# Minibinder design against a Heracleum sosnowskyi pentatricopeptide protein

Target sequence: MLSAGLIPDICIYSTLINGLSKNGHLEKARSLFDNLPLKGLRPNVKTYTMMIQAYCHDGLLNDANELFLKMEANGCLPNDVTYNTLIRGFFHNKKYNEAGVLMDEMCARGFSADASTASVLLDLLKSQEQNPALLALRKKFLT

Starting binder: MSRREYYKRRIREAERELEEAEEAEKEAKKSGDDEGAEKIRMVILFLKIIIMILTALYRAASQ

Modelled complex:
């Protein structure tokens, strides 16, 4: 008995890319992503965002930013998930100036921090208890 | 005052402090006080984070 042939679509490849990146196979995830056009597939917003997350997780922030710019140039507009993913990635890697620019852009486009991003940001604020000026700001506005 | 109005007011207050900090950073850079400018830059980052968190709370209270 022959099973019905399944042609992988962009959703299946996005799932594979995500699984590869989360299991420490970034080179394979990158190769699969780069080969999508050769398979006749076009990355969508979710595909780009998963790859951006993978780059951020491994600290490859230049690659993440390049892909972010490329997705818009290719007519795939970043959404709120894309911005939140980049912002978390830049904060985790202590690239605060770049994260600040992304935060300004996110707000200008009408997006807001999601729960995961708000949690990361709040943890950063709490980690700065040794700086009296920064502690005073947190206490003034968030308690 | 409603939670929505409370967060909106706190956002406005934080935005005013952000403007003041941004002007202070510019003045420190003009005077060549690189260490002072760097400290102010961290204050600016914190205020932006605070505004983002308050904005998320404001939007949650609006639903």
């Amino acid at each position: 008995m022959l099973s019905a042939g399944l042609i992988p679509d962009i959703c299946i490849y996005s799932t594979l890319i995500n699984g590869l990146s989360k299991n420490g196979h970034l080179e394979k995830a990158r190769s699969l992503f780069d080969n999508l056009p050769l398979k006749g597939l076009r990355p969508n917003v979710k595909t780009y965002t998963m790859m951006i997350q993978a780059y951020c997780h491994d600290g490859l922030l230049n690659d993440a930013n390049e892909l972010f710019l490329k997705m818009e140039a290719n007519g795939c507009l970043p959404n709120d998930v894309t911005y939140n993913t980049l912002i978390r990635g830049f904060f985790h890697n202590k690239k605060y100036n770049e994260a600040g620019v992304l935060m300004d852009e996110m707000c200008a486009r009408g997006f807001s921090a999601d729960a995961s991003t708000a949690s990361v940001l709040l943890d950063l604020l709490k980690s700065q208890e040794q700086n009296p000026a920064l502690l005073a700001l947190r206490k003034k506005f968030l308690t | 005052m409603s939670r929505r109005e409370y967060y909106k007011r706190r956002i406005r207050e934080a935005e005013r402090e952000l403007e003041e900090a941004e002007e202070a950073e510019k003045e420190a850079k003009k005077s060549g006080d690189d260490e002072g400018a760097e400290k102010i830059r961290m204050v600016i980052l914190f205020l932006k984070i605070i505004i983002m968190i308050l904005t998320a709370l404001y939007r949650a209270a609006s639903q």

All structures and outcomes here are computed rather than measured, with each effect judged by comparing predicted interfaces.

## Step 1: L45R and I49F

L45R and I49F together make the modelled interaction much weaker. On the binder's second helix, Leu45 packs against the target's Phe91 and Tyr96, while Arg45 trades that for a hydrogen bond to Asn97. Phe49 keeps the target contacts of Ile49 (Phe91, Leu121 and Leu125) and adds Met103 and Leu124. The cost may lie in lost nonpolar packing at 45 or a rigid ring at 49.

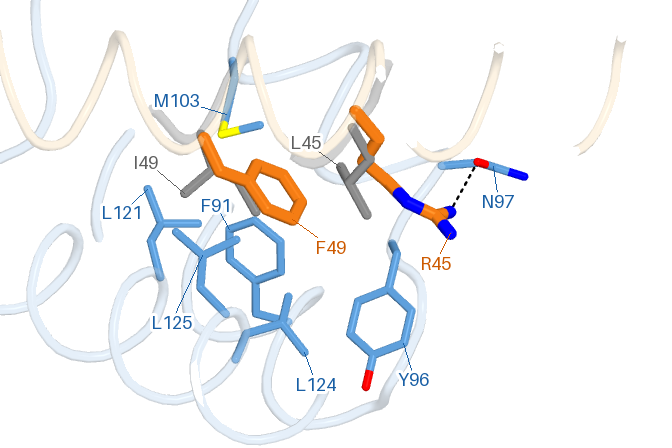
I49F and L45R near target Phe91, Tyr96, Asn97 and Leu121, with old side chains gray, new ones orange and target residues blue. Each close-up shows one of several predicted models, with close polar atoms joined by dashes; some don't hold up in repeat predictions, and the text doesn't count them.

## Step 2: A14V and F46Y

With A14V and F46Y, computed binding goes down. Val14, on the binder's first helix, meets the target's Phe141 just as alanine does. On the second helix, Tyr46 retains the phenylalanine's packing against target Leu125, Gln128 and Leu134, reaches Leu137 and hydrogen-bonds to the Leu125 backbone. These added contacts do not explain the decline.

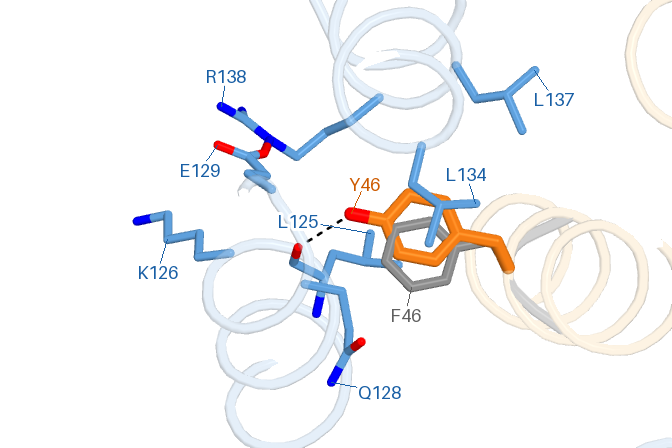
F46Y beside target Leu125, Gln128, Leu134 and Leu137.

## Step 3: F46L and I53T

The pair F46L and I53T scores far below the running best. Leu46 touches target Leu125 and Leu137 but gives up Gln128 and Leu134. Ile53 sits against the target's Leu121, Leu122 and Leu142, whereas the smaller, polar Thr53 finds no lasting partner. The binder shifts, and its Ile49 loses target Phe91 and Leu125. Weakened packing on this leucine cluster is a plausible cause.

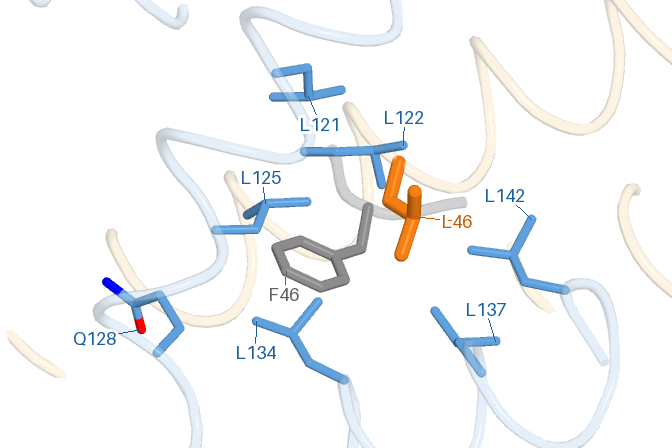
F46L with target Leu125, Gln128, Leu134 and Leu137.

## Step 4: I53L

I53L is predicted to be harmless, scoring level with the running best. Leucine still covers the target's Leu121 and Leu122 and exchanges Leu142 for Ala118. The site appears to accept either branching pattern in a nonpolar side chain of this size. With no gain, the edit is not kept.

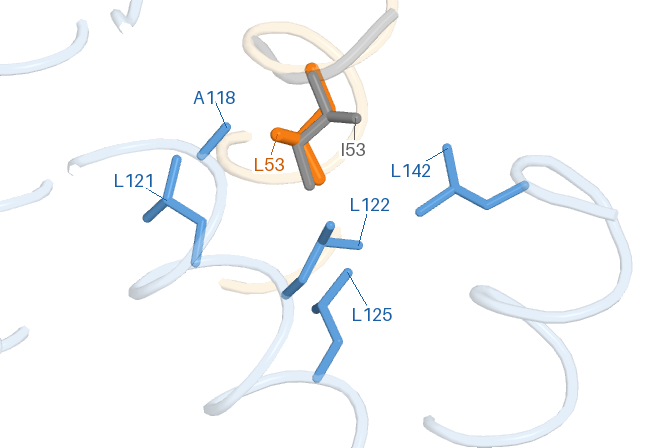
I53L among target Ala118, Leu121, Leu122 and Leu142.

## Step 5: L47F and K48N

Computed binding drops sharply with L47F and K48N. Before the edits, the binder's Leu47 rests on target Leu137 and its Lys48 forms a salt bridge with target Asp104. Asparagine is too short and lacks the charge to replace that lysine, and phenylalanine needs more room than leucine. Either could matter, but the variant cannot be placed reliably, so its contacts are unknown.

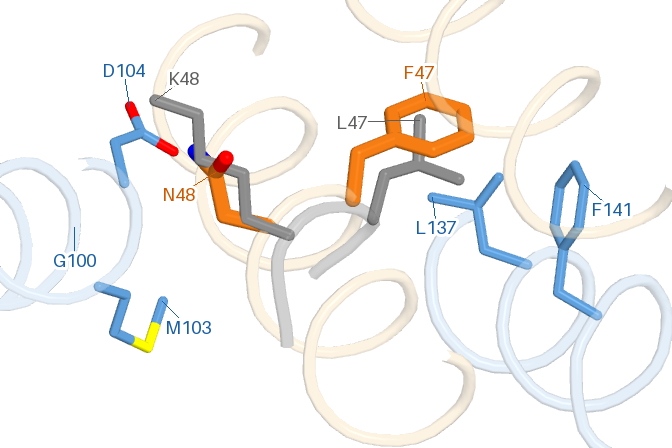
L47F and K48N with target Asp104 and Leu137.

## Step 6: M42Q and I49D

M42Q with I49D is predicted to be very harmful, and the binding arrangement becomes uncertain. The binder's Met42 only grazes target Leu134, but its Ile49 lies against Phe91, Leu121 and Leu125. Burying a charged aspartate among such groups is usually costly, which makes I49D the likelier cause.

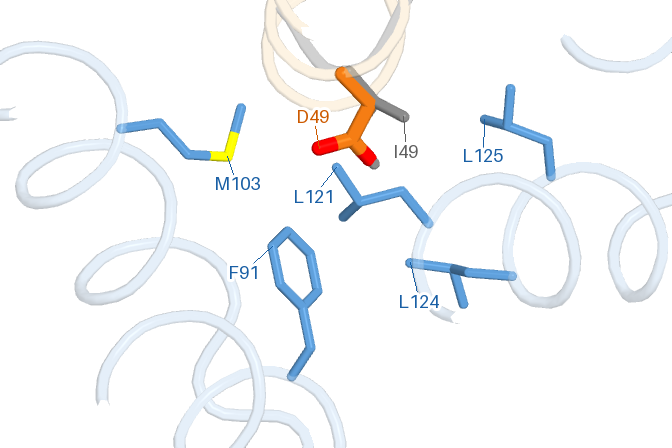
I49D, laid onto the earlier design's pose, near target Phe91, Leu121 and Leu125.

## Step 7: E17D and V43L

The modelled interaction gets weaker with E17D and V43L. On the first helix, Glu17 both pairs with the target's Lys140 and lies against Phe141. The shorter Asp17 preserves the salt bridge but loses the ring. Leu43 makes fuller contact than the peripheral valine, meeting target Ala133 and Leu134. The lost Phe141 packing may outweigh that gain.

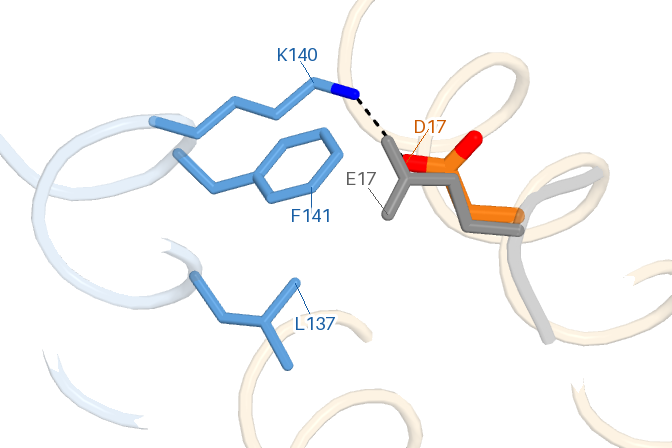
E17D beside target Lys140 and Phe141.

## Step 8: F46M and I49L

F46M plus I49L scores below the running best. Met46 leaves the target's Gln128 and extends to Leu137, Arg138 and Leu142. Leu49 moves from target Phe91 and Leu125 toward Ala118 and Leu122. The binder's Ile53 and Leu54 both lose target Leu142, suggesting that even conservative swaps can disturb neighbouring packing.

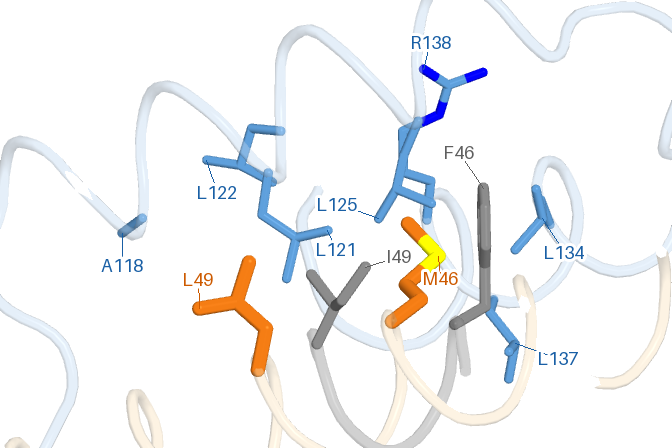
F46M and I49L with target Ala118, Leu121, Leu122, Leu125 and Leu137.

## Step 9: R10W and F46W

R10W and F46W are predicted to be harmful together. Arg10, on the first helix, hydrogen-bonds to the backbone of target Lys140. Trp10 lies against Lys140 and Phe141 without that bond. Trp46 adds target Leu124 to the phenylalanine's contacts, and the binder's Glu13 gains a salt bridge to Lys140. The missing backbone bond or the added bulk may be responsible.

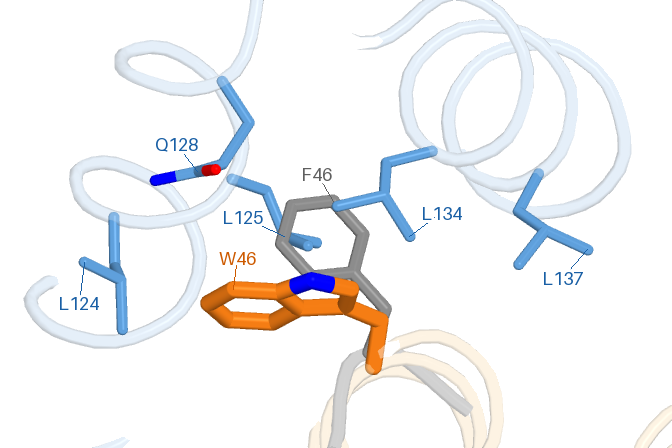
F46W near target Leu124, Leu125, Gln128 and Leu134.

## Step 10: R10K and V43I

With R10K and V43I, computed binding goes up, and this becomes the running best. Lys10 keeps the hydrogen bond to the target's Lys140 backbone but no longer packs on Phe141. Ile43, like valine, only brushes target Leu134 and Leu137. Elsewhere, binder Ile49 gains target Leu124 and binder Leu54 gains Phe141. The benefit may come from this settling of the second helix, and neither edit can be credited alone.

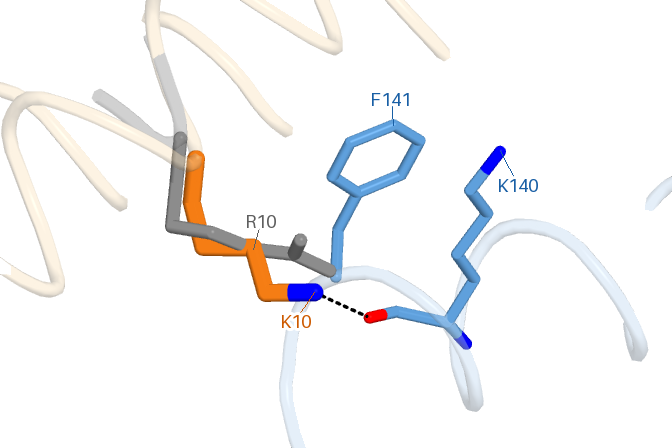
R10K beside target Lys140 and Phe141.

## Step 11: M52F

M52F leaves computed binding about the same and is not carried forward. Met52, on the second helix, contacts the target's Met103, Met106, Ala113 and Leu121. Phenylalanine retains these and also reaches Ile87 and Cys107. The pocket seems roomy enough for a ring, though methionine may already fill it adequately.

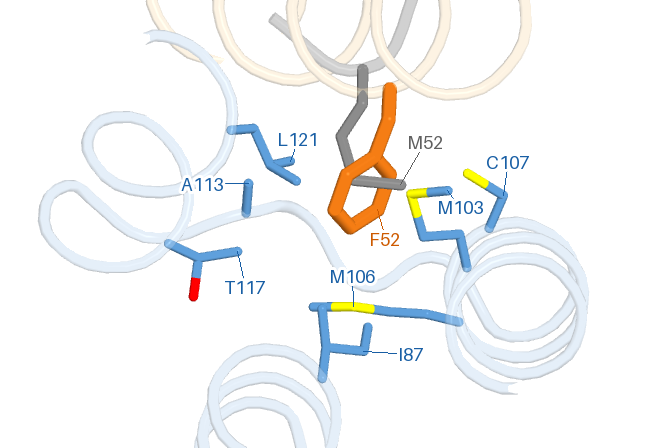
M52F among target Ile87, Met103, Met106, Cys107, Ala113 and Leu121.

## Step 12: A56F

A56F is predicted to be helpful and joins the running best. Ala56, toward the end of the second helix, hardly reaches the target's Ala113. Phenylalanine spreads over target Asp114, Ala115 and Ala118, where a loop enters a helix. The small alanine side chains there probably leave an open surface for a flat ring to cover.

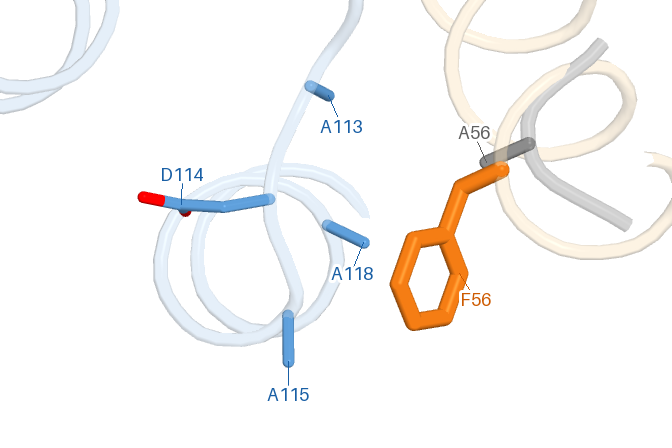
A56F with target Ala113, Asp114, Ala115 and Ala118.

## Step 13: E17D and L54M

E17D combined with L54M weakens the modelled interaction. Asp17 again holds the salt bridge to target Lys140 while losing Phe141. Leu54 packs against target Leu142, but Met54 only skims it and Phe141, and the binder's Ile53 loses Leu142 too. Both edits appear to loosen the hold on the end of the target's last helix.

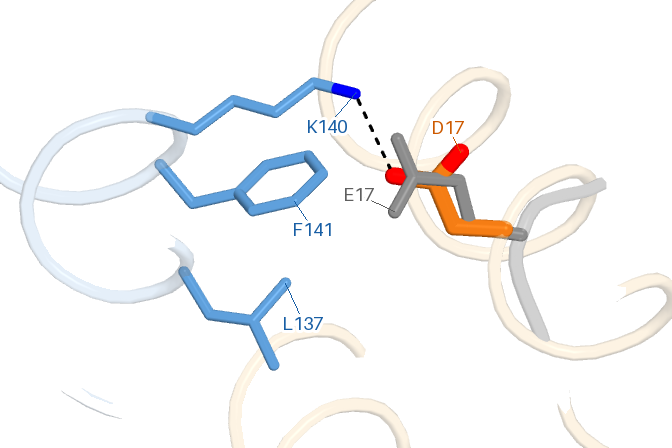
E17D near target Leu137, Lys140 and Phe141.

## Step 14: K48R and F56Q

Computed binding falls with K48R and F56Q. Arg48 maintains the salt bridge to target Asp104 and also touches Gly100. Gln56 replaces the ring's packing with a hydrogen bond to the backbone of target Ala113, while the binder's Met52 and Ile53 lose target Leu121. Given step 12, removing the ring is the likelier cause.

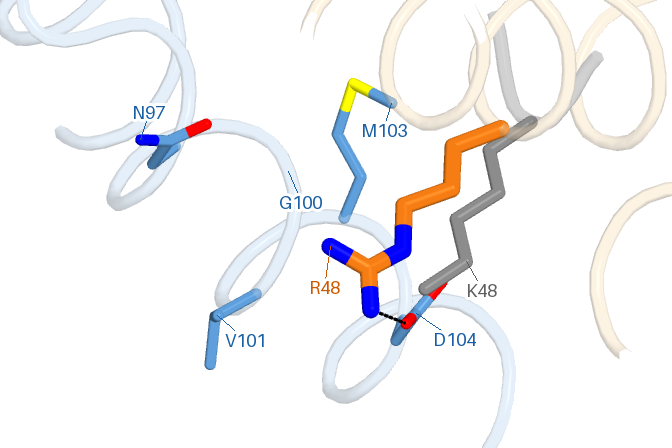
K48R with target Gly100 and Asp104.

## Step 15: F46A and I49M

F46A and I49M together strengthen the modelled interaction, and both are carried forward. Ala46 gives up the ring's packing on target Leu125, Gln128 and Leu134, leaving only glancing contact. Met49 keeps the target's Phe91, Leu121 and Leu125 and exchanges Met103 for Leu124, while binder Ile50 picks up target Leu142. A small residue beside a flexible one may let the helix seat better, though their effects are not separated.

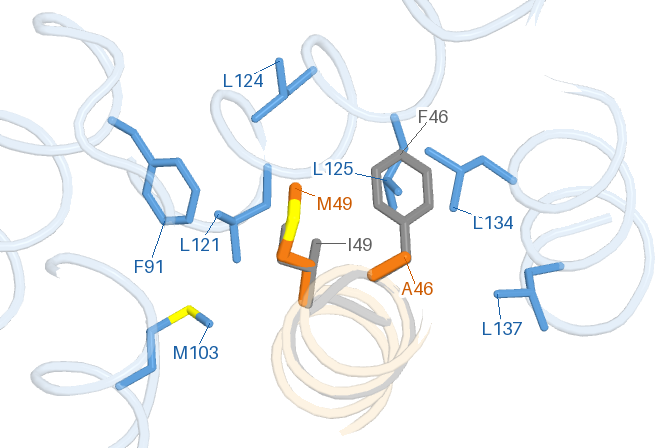
I49M and F46A with target Phe91, Leu121, Leu124, Leu125 and Leu134.

## Step 16: I53L and F56W

The variant with I53L and F56W scores below the running best. Leu53 keeps the isoleucine's target contacts and adds Ala118. Trp56 still covers target Ala115 and Ala118 but loses Asp114. Because I53L alone is predicted to be harmless in step 4, a poorer fit of the larger ring is the likelier explanation, although the surrounding sequence now differs.

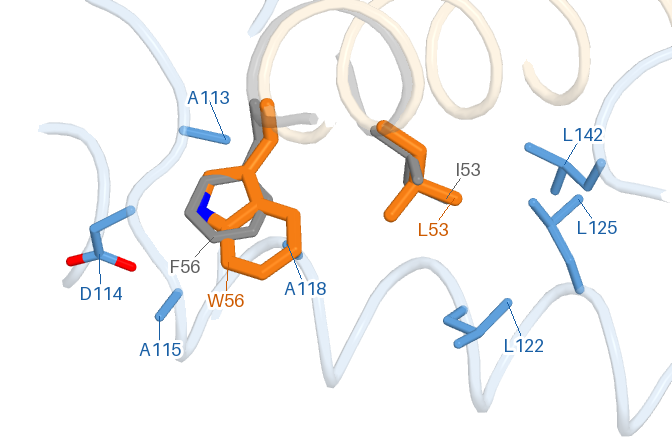
I53L and F56W near target Asp114, Ala115, Ala118, Leu122 and Leu142.

## The final design

The best design overall comes from step 15 and carries R10K, V43I, F46A, I49M and A56F. Its computed binding is far above that of the start, and its interface is predicted with confidence.

Final binder: MSRREYYKRKIREAERELEEAEEAEKEAKKSGDDEGAEKIRMIILALKMIIMILTFLYRAASQ

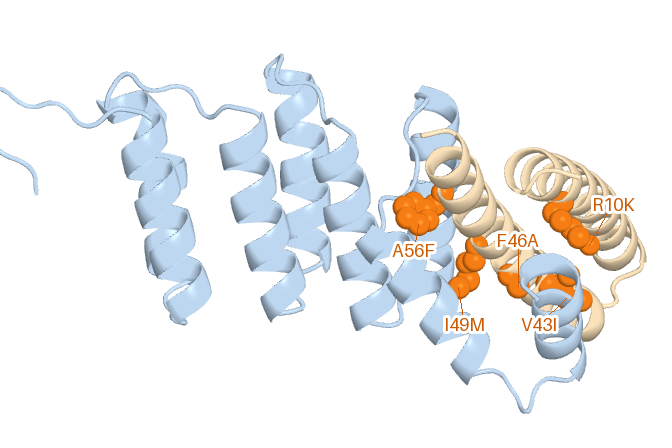
The whole final complex, with the target pale blue, the binder pale orange and side chains that differ from the start as orange spheres.

## What the target wants

The predictions favor a nonpolar face on the binder's second helix. Met49 covers target Phe91, Leu121, Leu124 and Leu125, while binder Leu45, Leu47, Ile50 and Leu54 extend the packing to target Tyr96, Leu137, Phe141 and Leu142. Position 52 accepts methionine or phenylalanine, and 53 isoleucine or leucine. Phenylalanine at 56, over target Ala115 and Ala118, is the only predicted gain traced to a single edit. Alanine at 46 is favored in combination with Met49.

Around this core, the favored design places Lys48 against target Asp104, Glu17 against Lys140 and Phe141, and Lys10 at the Lys140 backbone. Its Arg59 hydrogen-bonds to target Ser112.

The predictions argue against polar or charged side chains at binder positions 45, 49, 53 and 56, shortening Glu17, removing the charge at 48, and rings larger than phenylalanine at 46 or 56. These cautions rest on paired edits, so each is an inference. Extra contacts alone are a poor guide, since several variants gain them with no rise in computed binding.